Side-chain replacements in a nanobody against an Lcl C-terminal domain-containing protein

The target was an Lcl C-terminal domain-containing protein from Nitrospinota.

Target sequence: MTEQARFVDNGNGTITDNKLQLMWKKTDSFQDTKKWQNWFRGHEYMQIVNLEKFGGFDDWRFPYEDEAFSLLELDKTNKDKYGDDIYLDAVFEPGSAGVTWTEDVKESAALVVQYEDGVKVWPSQYANLNMAVRLCRNLT

Starting nanobody, numbered sequentially along the chain like the target: QLQLVESGGGLVQAGGSLRLSCTASGSIYENGWFRQGPGKEREFVAYISSSGSFTYYADSVKGRFTISRDNAKNTLYLQMNSLKSEDTAVYYCAAEAGPDTDEPVWGKGTRVTVSS

Folding the sequences together gives this model.
């Protein structure tokens, strides 16, 4: 029995993740920019978020594979940009891309986690269509 | 039918410098440099946006390499300073021919060998 909710909406666009001891942005890069982001442009978005000190912080980063995959919760329902069901907690803003880039790279590809089905794929770092990133940071 | 041709590779002593060029047959969008060392997978080196306003570097080359572009000449550059033996690789230019393409066009590569 747990006494603590996994996610706490901090009321400023950030979400505390008590399971991973991380903080997530409530919105992803598509929601914030209304544009898809290839892997490199995702890093530009990250740098802008840090320059603006979103939530009072300047250490936002891409998630790693295990962190991104941990957001997949089969007993949770949210809606992606197209109105389709995804396995993401409702604390996150509905209308996301339903995927996230990670910092895991191989050759000219990077890992993406998909929340519609939990599949991990390795598209080209140049892949743009339907791609976005959900930034996180360490709590400490 | 975008074509990319790299040049400027060669043999250089550790601590030295080289400047690589990549000349495109037409306009290029998002572009960058990758490299493949002996017995290794190809890896990202540097990226520059079409306007030149955003650059991004692999941690292993930050502070030593500088990417730039000359849109009038359809040419991409990689200035490599403080070269190390670990920088020995075939360097490839990669660029998109237009917006929303998911795969870049690749050059043939130019070989860089850094000797002790």
């Amino acid at each position: 029995m747990t006494e603590q909710a996994r996610f706490v909406d901090n009321g400023n666009g950030t979400i505390t993740d008590n399971k991973l001891q991380l903080m997530w942005k409530k919105t992803d890069s598509f929601q914030d920019t209304k544009k898809w982001q290839n892997w490199f442009r995702g890093h530009e978005y990250m740098q802008i978020v840090n320059l603006e000190k979103f939530g009072g912080f300047d250490d936002w980063r891409f998630p790693y594979e295990d962190e991104a995959f941990s957001l997949l919760e089969l007993d949770k329902t949210n809606k992606d940009k197209y109105g389709d069901d995804i396995y993401l907690d409702a604390v996150f803003e509905p209308g996301s891309a339903g995927v996230t880039w990670t910092e895991d790279v191989k050759e000219s590809a990077a890992l993406v986690v998909q929340y519609e089905d939990g599949v991990k794929v390795w598209p080209s770092q140049y892949a743009n269509l339907n791609m976005a990133v959900r930034l996180c940071r360490n709590l400490t | 039918q975008l074509q990319l041709v790299e040049s400027g590779g060669g043999l250089v002593q550790a601590g030295g410098s080289l400047r690589l060029s990549c000349t495109a047959s037409g306009s290029i969008y998002e572009n960058g440099w990758f490299r493949q060392g002996p017995g290794k997978e190809r890896e990202f080196v540097a990226y520059i946006s079409s306007s030149g306003s955003f650059t991004y570097y692999a941690d292993s080359v930050k502070g030593r390499f500088t990417i730039s572009r000359d849109n009038a000449k359809n040419t991409l550059y990689l200035q490599m300073n403080s070269l190390k033996s670990e920088d020995t690789a075939v360097y490839y230019c990669a660029a998109e021919a237009g917006p929303d393409t998911d795969e870049p066009v690749w050059g043939k590569g130019t070989r860089v060998t850094v000797s002790s």

All structures and outcomes below were computed, and none was confirmed by experiment.

The first variant carried E96L, replacing a binder glutamate that lay against Y126 in a target loop. Predicted binding affinity following this replacement turned out higher. The leucine rested on the same tyrosine, so the gain probably came from better-matched chemistry: a nonpolar side chain can cover an aromatic ring without the cost of taking a charge out of water. This variant became the parent sequence, the design on which further replacements were made and against which they were judged.

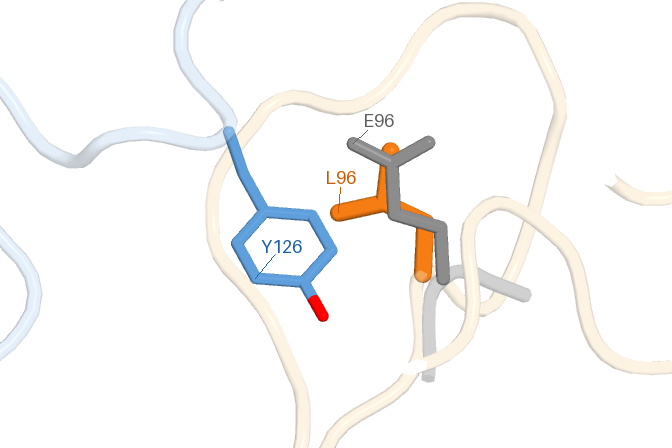
E96L beside target Y126, with the old side chain in gray, the new one in orange and the target in blue. Only one of the repeated predictions is pictured each time, with dashes for its possible hydrogen bonds; some don't hold up in repeat predictions, and the text doesn't count them.

T101D altered a threonine in the binder's third hypervariable loop that had no lasting contact with the target. The prediction marked it as probably a neutral change. The aspartate only grazed target Y126, and although binder F54 gained contact with target H43 and binder D102 a hydrogen bond to the backbone of target N128, position 101 itself seemed to contribute little. T101 was retained.

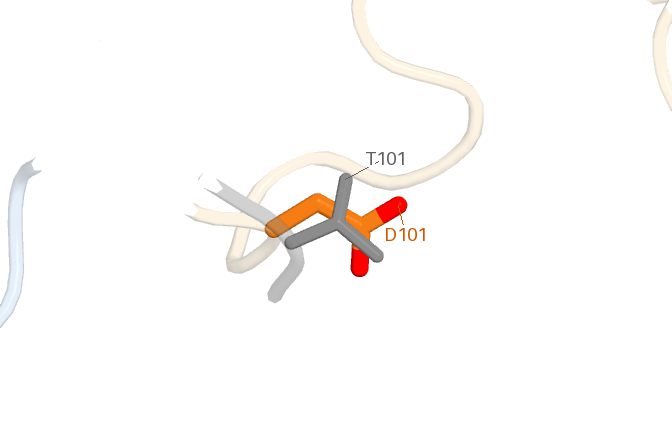
T101D, with no target residue near enough to be drawn.

D102Q replaced the neighboring aspartate, which leaned on target A127. Computed affinity for the target was higher than that of the parent sequence. The glutamine kept the A127 contact, reached target L129, and formed hydrogen bonds to target N128 and to the backbone of both N128 and L129. Its extra length and its amide, which donates as well as accepts hydrogen bonds, probably suited this loop. D102Q joined E96L in the parent sequence.

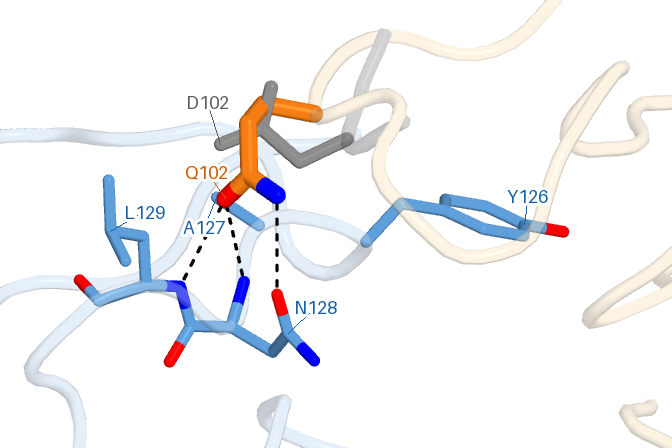
D102Q with target Y126, A127, N128 and L129.

F54G removed a ring in the binder's second hypervariable loop that rested against E44 on a target helix. Predicted affinity turned out far lower. Glycine scarcely reached E44, binder E30 lost its hydrogen bond to target N38, and binder Q102 lost its packing against target A127 and L129. The missing bulk and a more flexible backbone may have loosened the fit well beyond this position. F54 was kept.

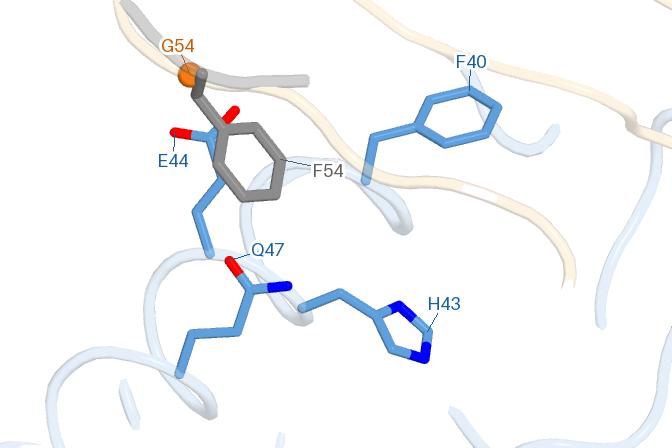
F54G with target F40, H43, E44 and Q47.

Y56L replaced a binder tyrosine that lay against W39 and H43 on the same target helix and hydrogen bonded to H43. The change was predicted to be roughly neutral. Leucine kept only the packing against H43. Elsewhere, binder F54 gained contact with that histidine, while binder G32 lost a backbone hydrogen bond to target Y126. Nonpolar contact with H43 apparently sufficed, but with no clear gain the parent sequence kept Y56.

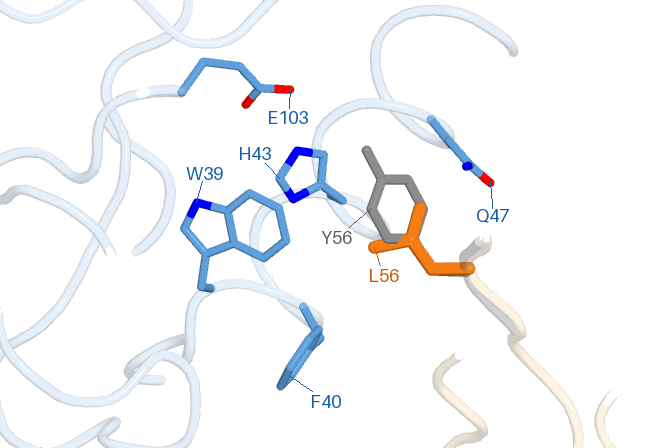
Y56L with target W39, F40, H43, Q47 and E103.

Y56K exchanged the same tyrosine, the partner of target W39 and H43, for lysine. Against the parent sequence, modelled affinity was lower. Lysine touched both residues but made no hydrogen bond to H43, and the contacts of binder E30 with target N38 and binder Q102 with target A127 disappeared. Since leucine had managed without the hydrogen bond, the likelier problem was a flexible, charged side chain in a place suited to nonpolar packing. The variant was set aside.

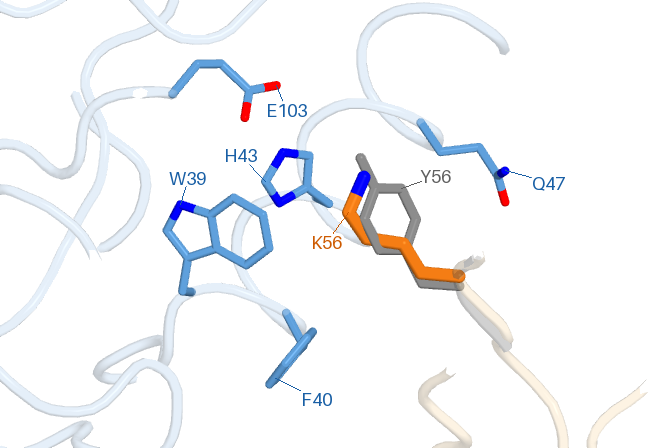
Y56K with target W39, F40, H43, Q47 and E103.

G32Y put a large ring on a binder glycine whose backbone hydrogen bonded to target Y126. Computed affinity following the replacement turned out far lower. The new tyrosine met target F40 and Y126, but the backbone bond was gone, and binder E30, A94 and L96 all lost their packing against Y126. New contacts elsewhere, including binder W106 with Y126, did not compensate. The ring probably crowded the space that received the target tyrosine, and G32 stayed.

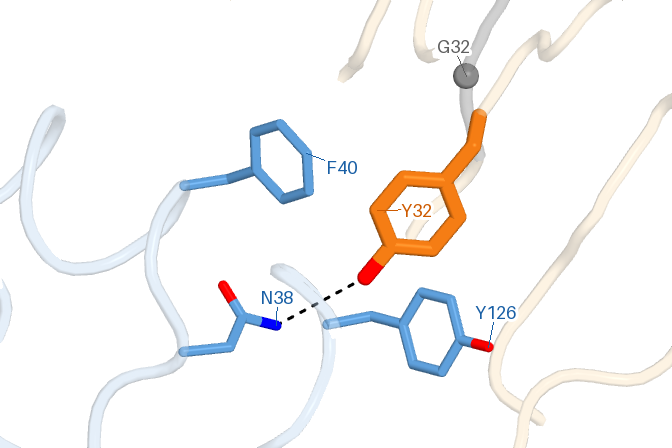
G32Y with target N38, F40 and Y126.

Y56S placed a serine where the binder tyrosine had contacted target W39 and H43. The prediction indicated a much worse binder. Serine made no persistent contact with the target, which suggested that a hydroxyl group was of little use without the bulk to reach the helix. The parent sequence was unchanged.

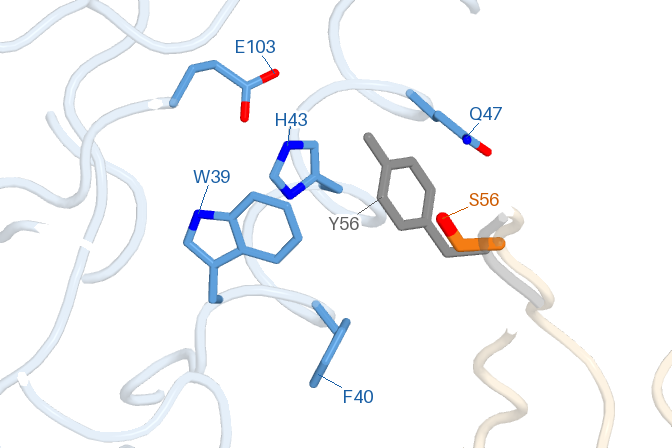
Y56S with target W39, F40, H43, Q47 and E103.

N31G removed an asparagine side chain in the binder's first hypervariable loop that only brushed target Y126. Predicted affinity was higher than that of the parent sequence. The backbone of G31 now hydrogen bonded to Y126, and binder Y47 also closed against that ring, although binder E30 gave up its salt bridge with target R41. Glycine can adopt backbone angles that are difficult for other residues, which may have let the loop settle around Y126. N31G was carried forward with E96L+D102Q.

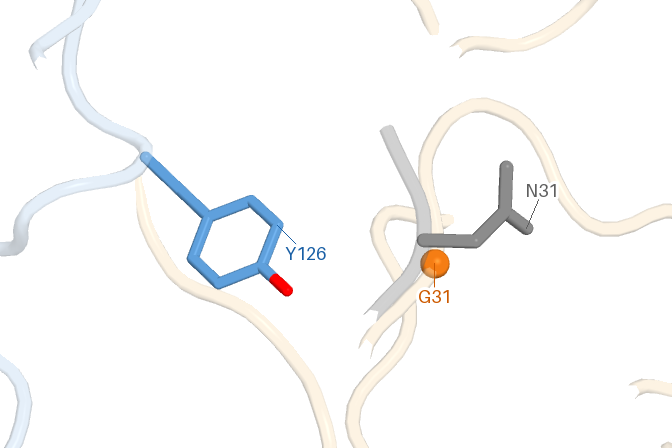
N31G beside target Y126.

P104D replaced a binder proline that sat against target Y126. Modelled affinity turned out lower. The aspartate still touched Y126 and added a hydrogen bond to target S124, while salt bridges formed from binder E30 to target R41 and from binder R42 to target E107. However, binder E30 and G31 lost their contacts with Y126, and binder Q102 came away from target A127. A rigid, nonpolar neighbor probably suited Y126 better than a charged one, and P104 was retained.

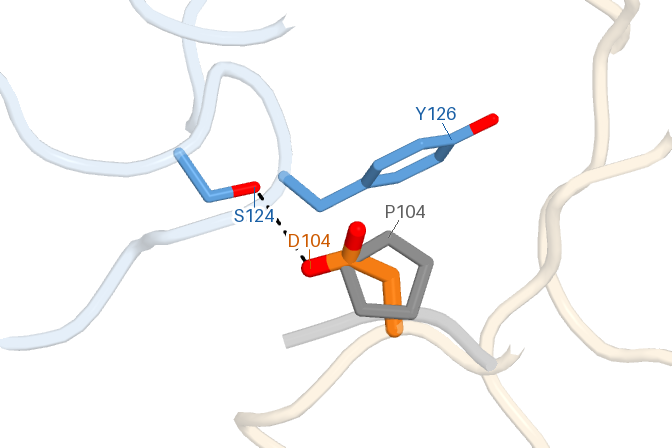
P104D with target S124 and Y126.

Y56S was then made in the parent sequence containing G31, where the tyrosine still engaged target W39 and H43. It was predicted to give a worse binder. Serine again found no stable partner, and a new backbone hydrogen bond from binder P99 to target N128 apparently could not make up for the lost packing on the helix. Y56 remained.

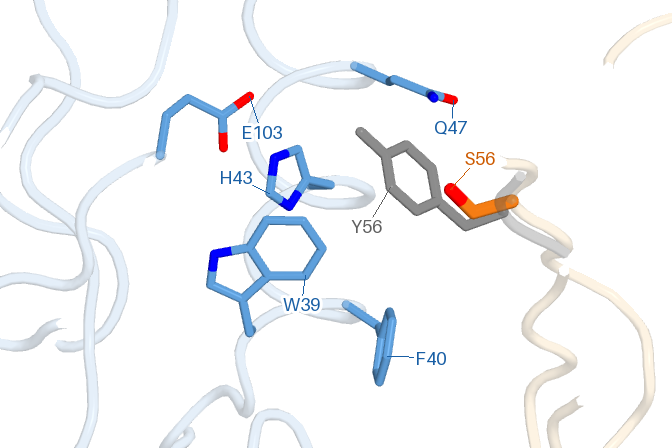
Y56S in the G31 background, with target W39, F40, H43, Q47 and E103.

Y47L changed a binder framework tyrosine that touched target F40, R41 and Y126. Relative to the parent sequence, computed affinity was far lower. Leucine still reached F40 and Y126 but not R41. Binder E30 and G31 lost their hold on Y126, and binder Q102 its packing on target A127, although other contacts appeared, including the salt bridge from binder E30 to target R41. The broad ring probably spanned the target's helix and loop in a way that leucine could not, and Y47 was kept.

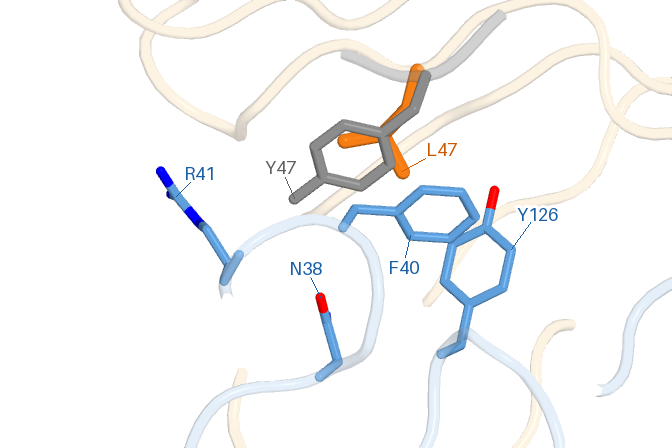
Y47L with target N38, F40, R41 and Y126.

G32Y was also made alongside G31, again replacing a glycine whose backbone bonded to target Y126. Predicted affinity turned out far lower. The tyrosine lay against target F40 and Y126, the nanobody shifted on the target, and binder E30, G31 and Y47 lost their contacts with Y126. An adjacent glycine evidently did not make room for the ring, and the replacement was dropped.

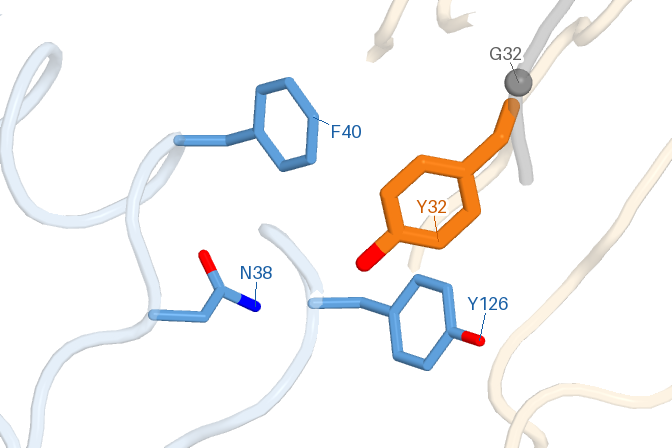
G32Y in the G31 background, with target N38, F40 and Y126.

Q102M replaced the binder glutamine that rested on target A127 and hydrogen bonded to target N128 and L129. The prediction pointed to a worse binder. Methionine made only glancing contact with A127 and none of the hydrogen bonds. Because it is similar to glutamine in length, the result suggested that reach alone was insufficient and that the amide mattered. Q102 stayed.

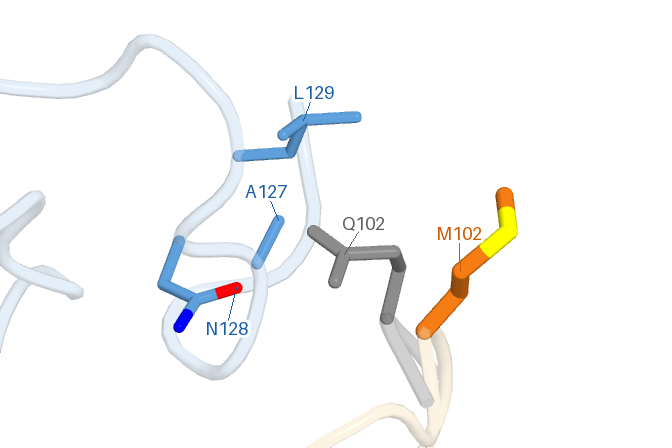
Q102M with target A127, N128 and L129.

Y56H substituted histidine for the binder tyrosine that lay on target W39 and H43. Modelled affinity was lower than that of the parent sequence. Histidine touched only H43 and made no hydrogen bond to it. Leucine had been tolerated with the same contact in an earlier parent sequence, so these contacts did not explain the difference, though histidine's greater polarity might. Y56 was retained.

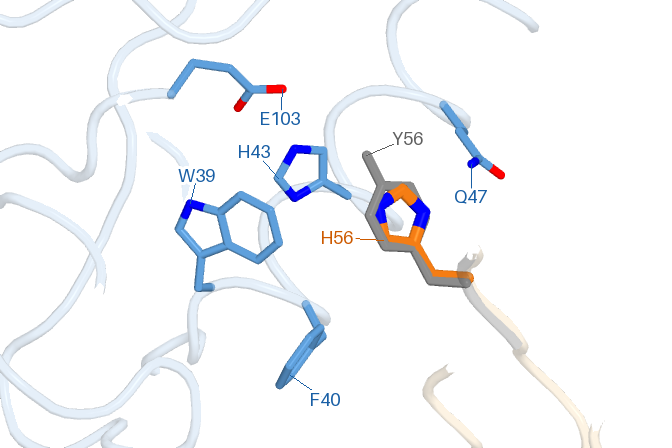
Y56H with target W39, F40, H43, Q47 and E103.

S49N enlarged a binder serine that just reached target R41. Predicted affinity turned out essentially unchanged. Asparagine likewise only skimmed R41, and binder E30 lost its packing against target Y126 at no evident cost. Neither side chain appeared to engage the target enough to matter, and S49 was kept.

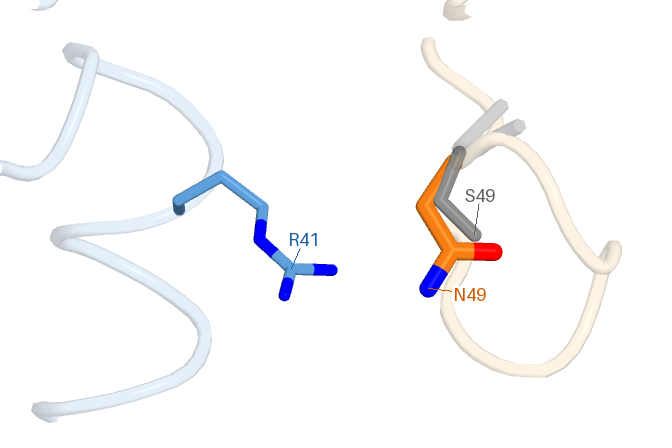
S49N beside target R41.

The best design overall was N31G+E96L+D102Q. Its interface was modelled with confidence, and it was predicted to bind far better than the starting nanobody.

Final sequence: QLQLVESGGGLVQAGGSLRLSCTASGSIYEGGWFRQGPGKEREFVAYISSSGSFTYYADSVKGRFTISRDNAKNTLYLQMNSLKSEDTAVYYCAALAGPDTQEPVWGKGTRVTVSS

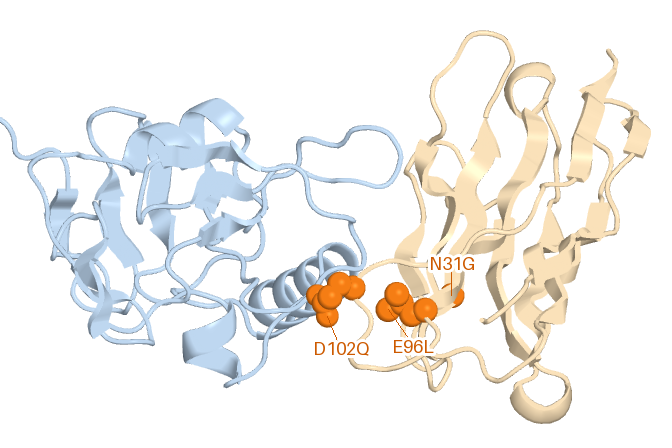
The whole final complex, with the target in pale blue, the binder in pale orange and the replacements N31G+E96L+D102Q as orange spheres.

Taken together, the predictions favored a binder that enclosed target Y126, with glycines at binder positions 31 and 32 offering backbone hydrogen bonds and F34, Y47, A94, L96 and P104 supplying largely nonpolar surfaces. Along target A127 to L129, they favored the long, neutral amide of glutamine at position 102 over aspartate or methionine. Against the target helix from W39 to E44, they favored aromatic rings at binder positions 47 and 54 and a sizeable, mostly nonpolar residue, tyrosine or leucine, at 56. Positions 49 and 101 were indifferent to the replacements tried. The predictions disfavored a bulky ring at 32, acidic residues at 96 and 104, smaller side chains at 47 and 54, and small, charged or more polar residues at 56. New salt bridges did not rescue variants that disturbed the fit around target Y126.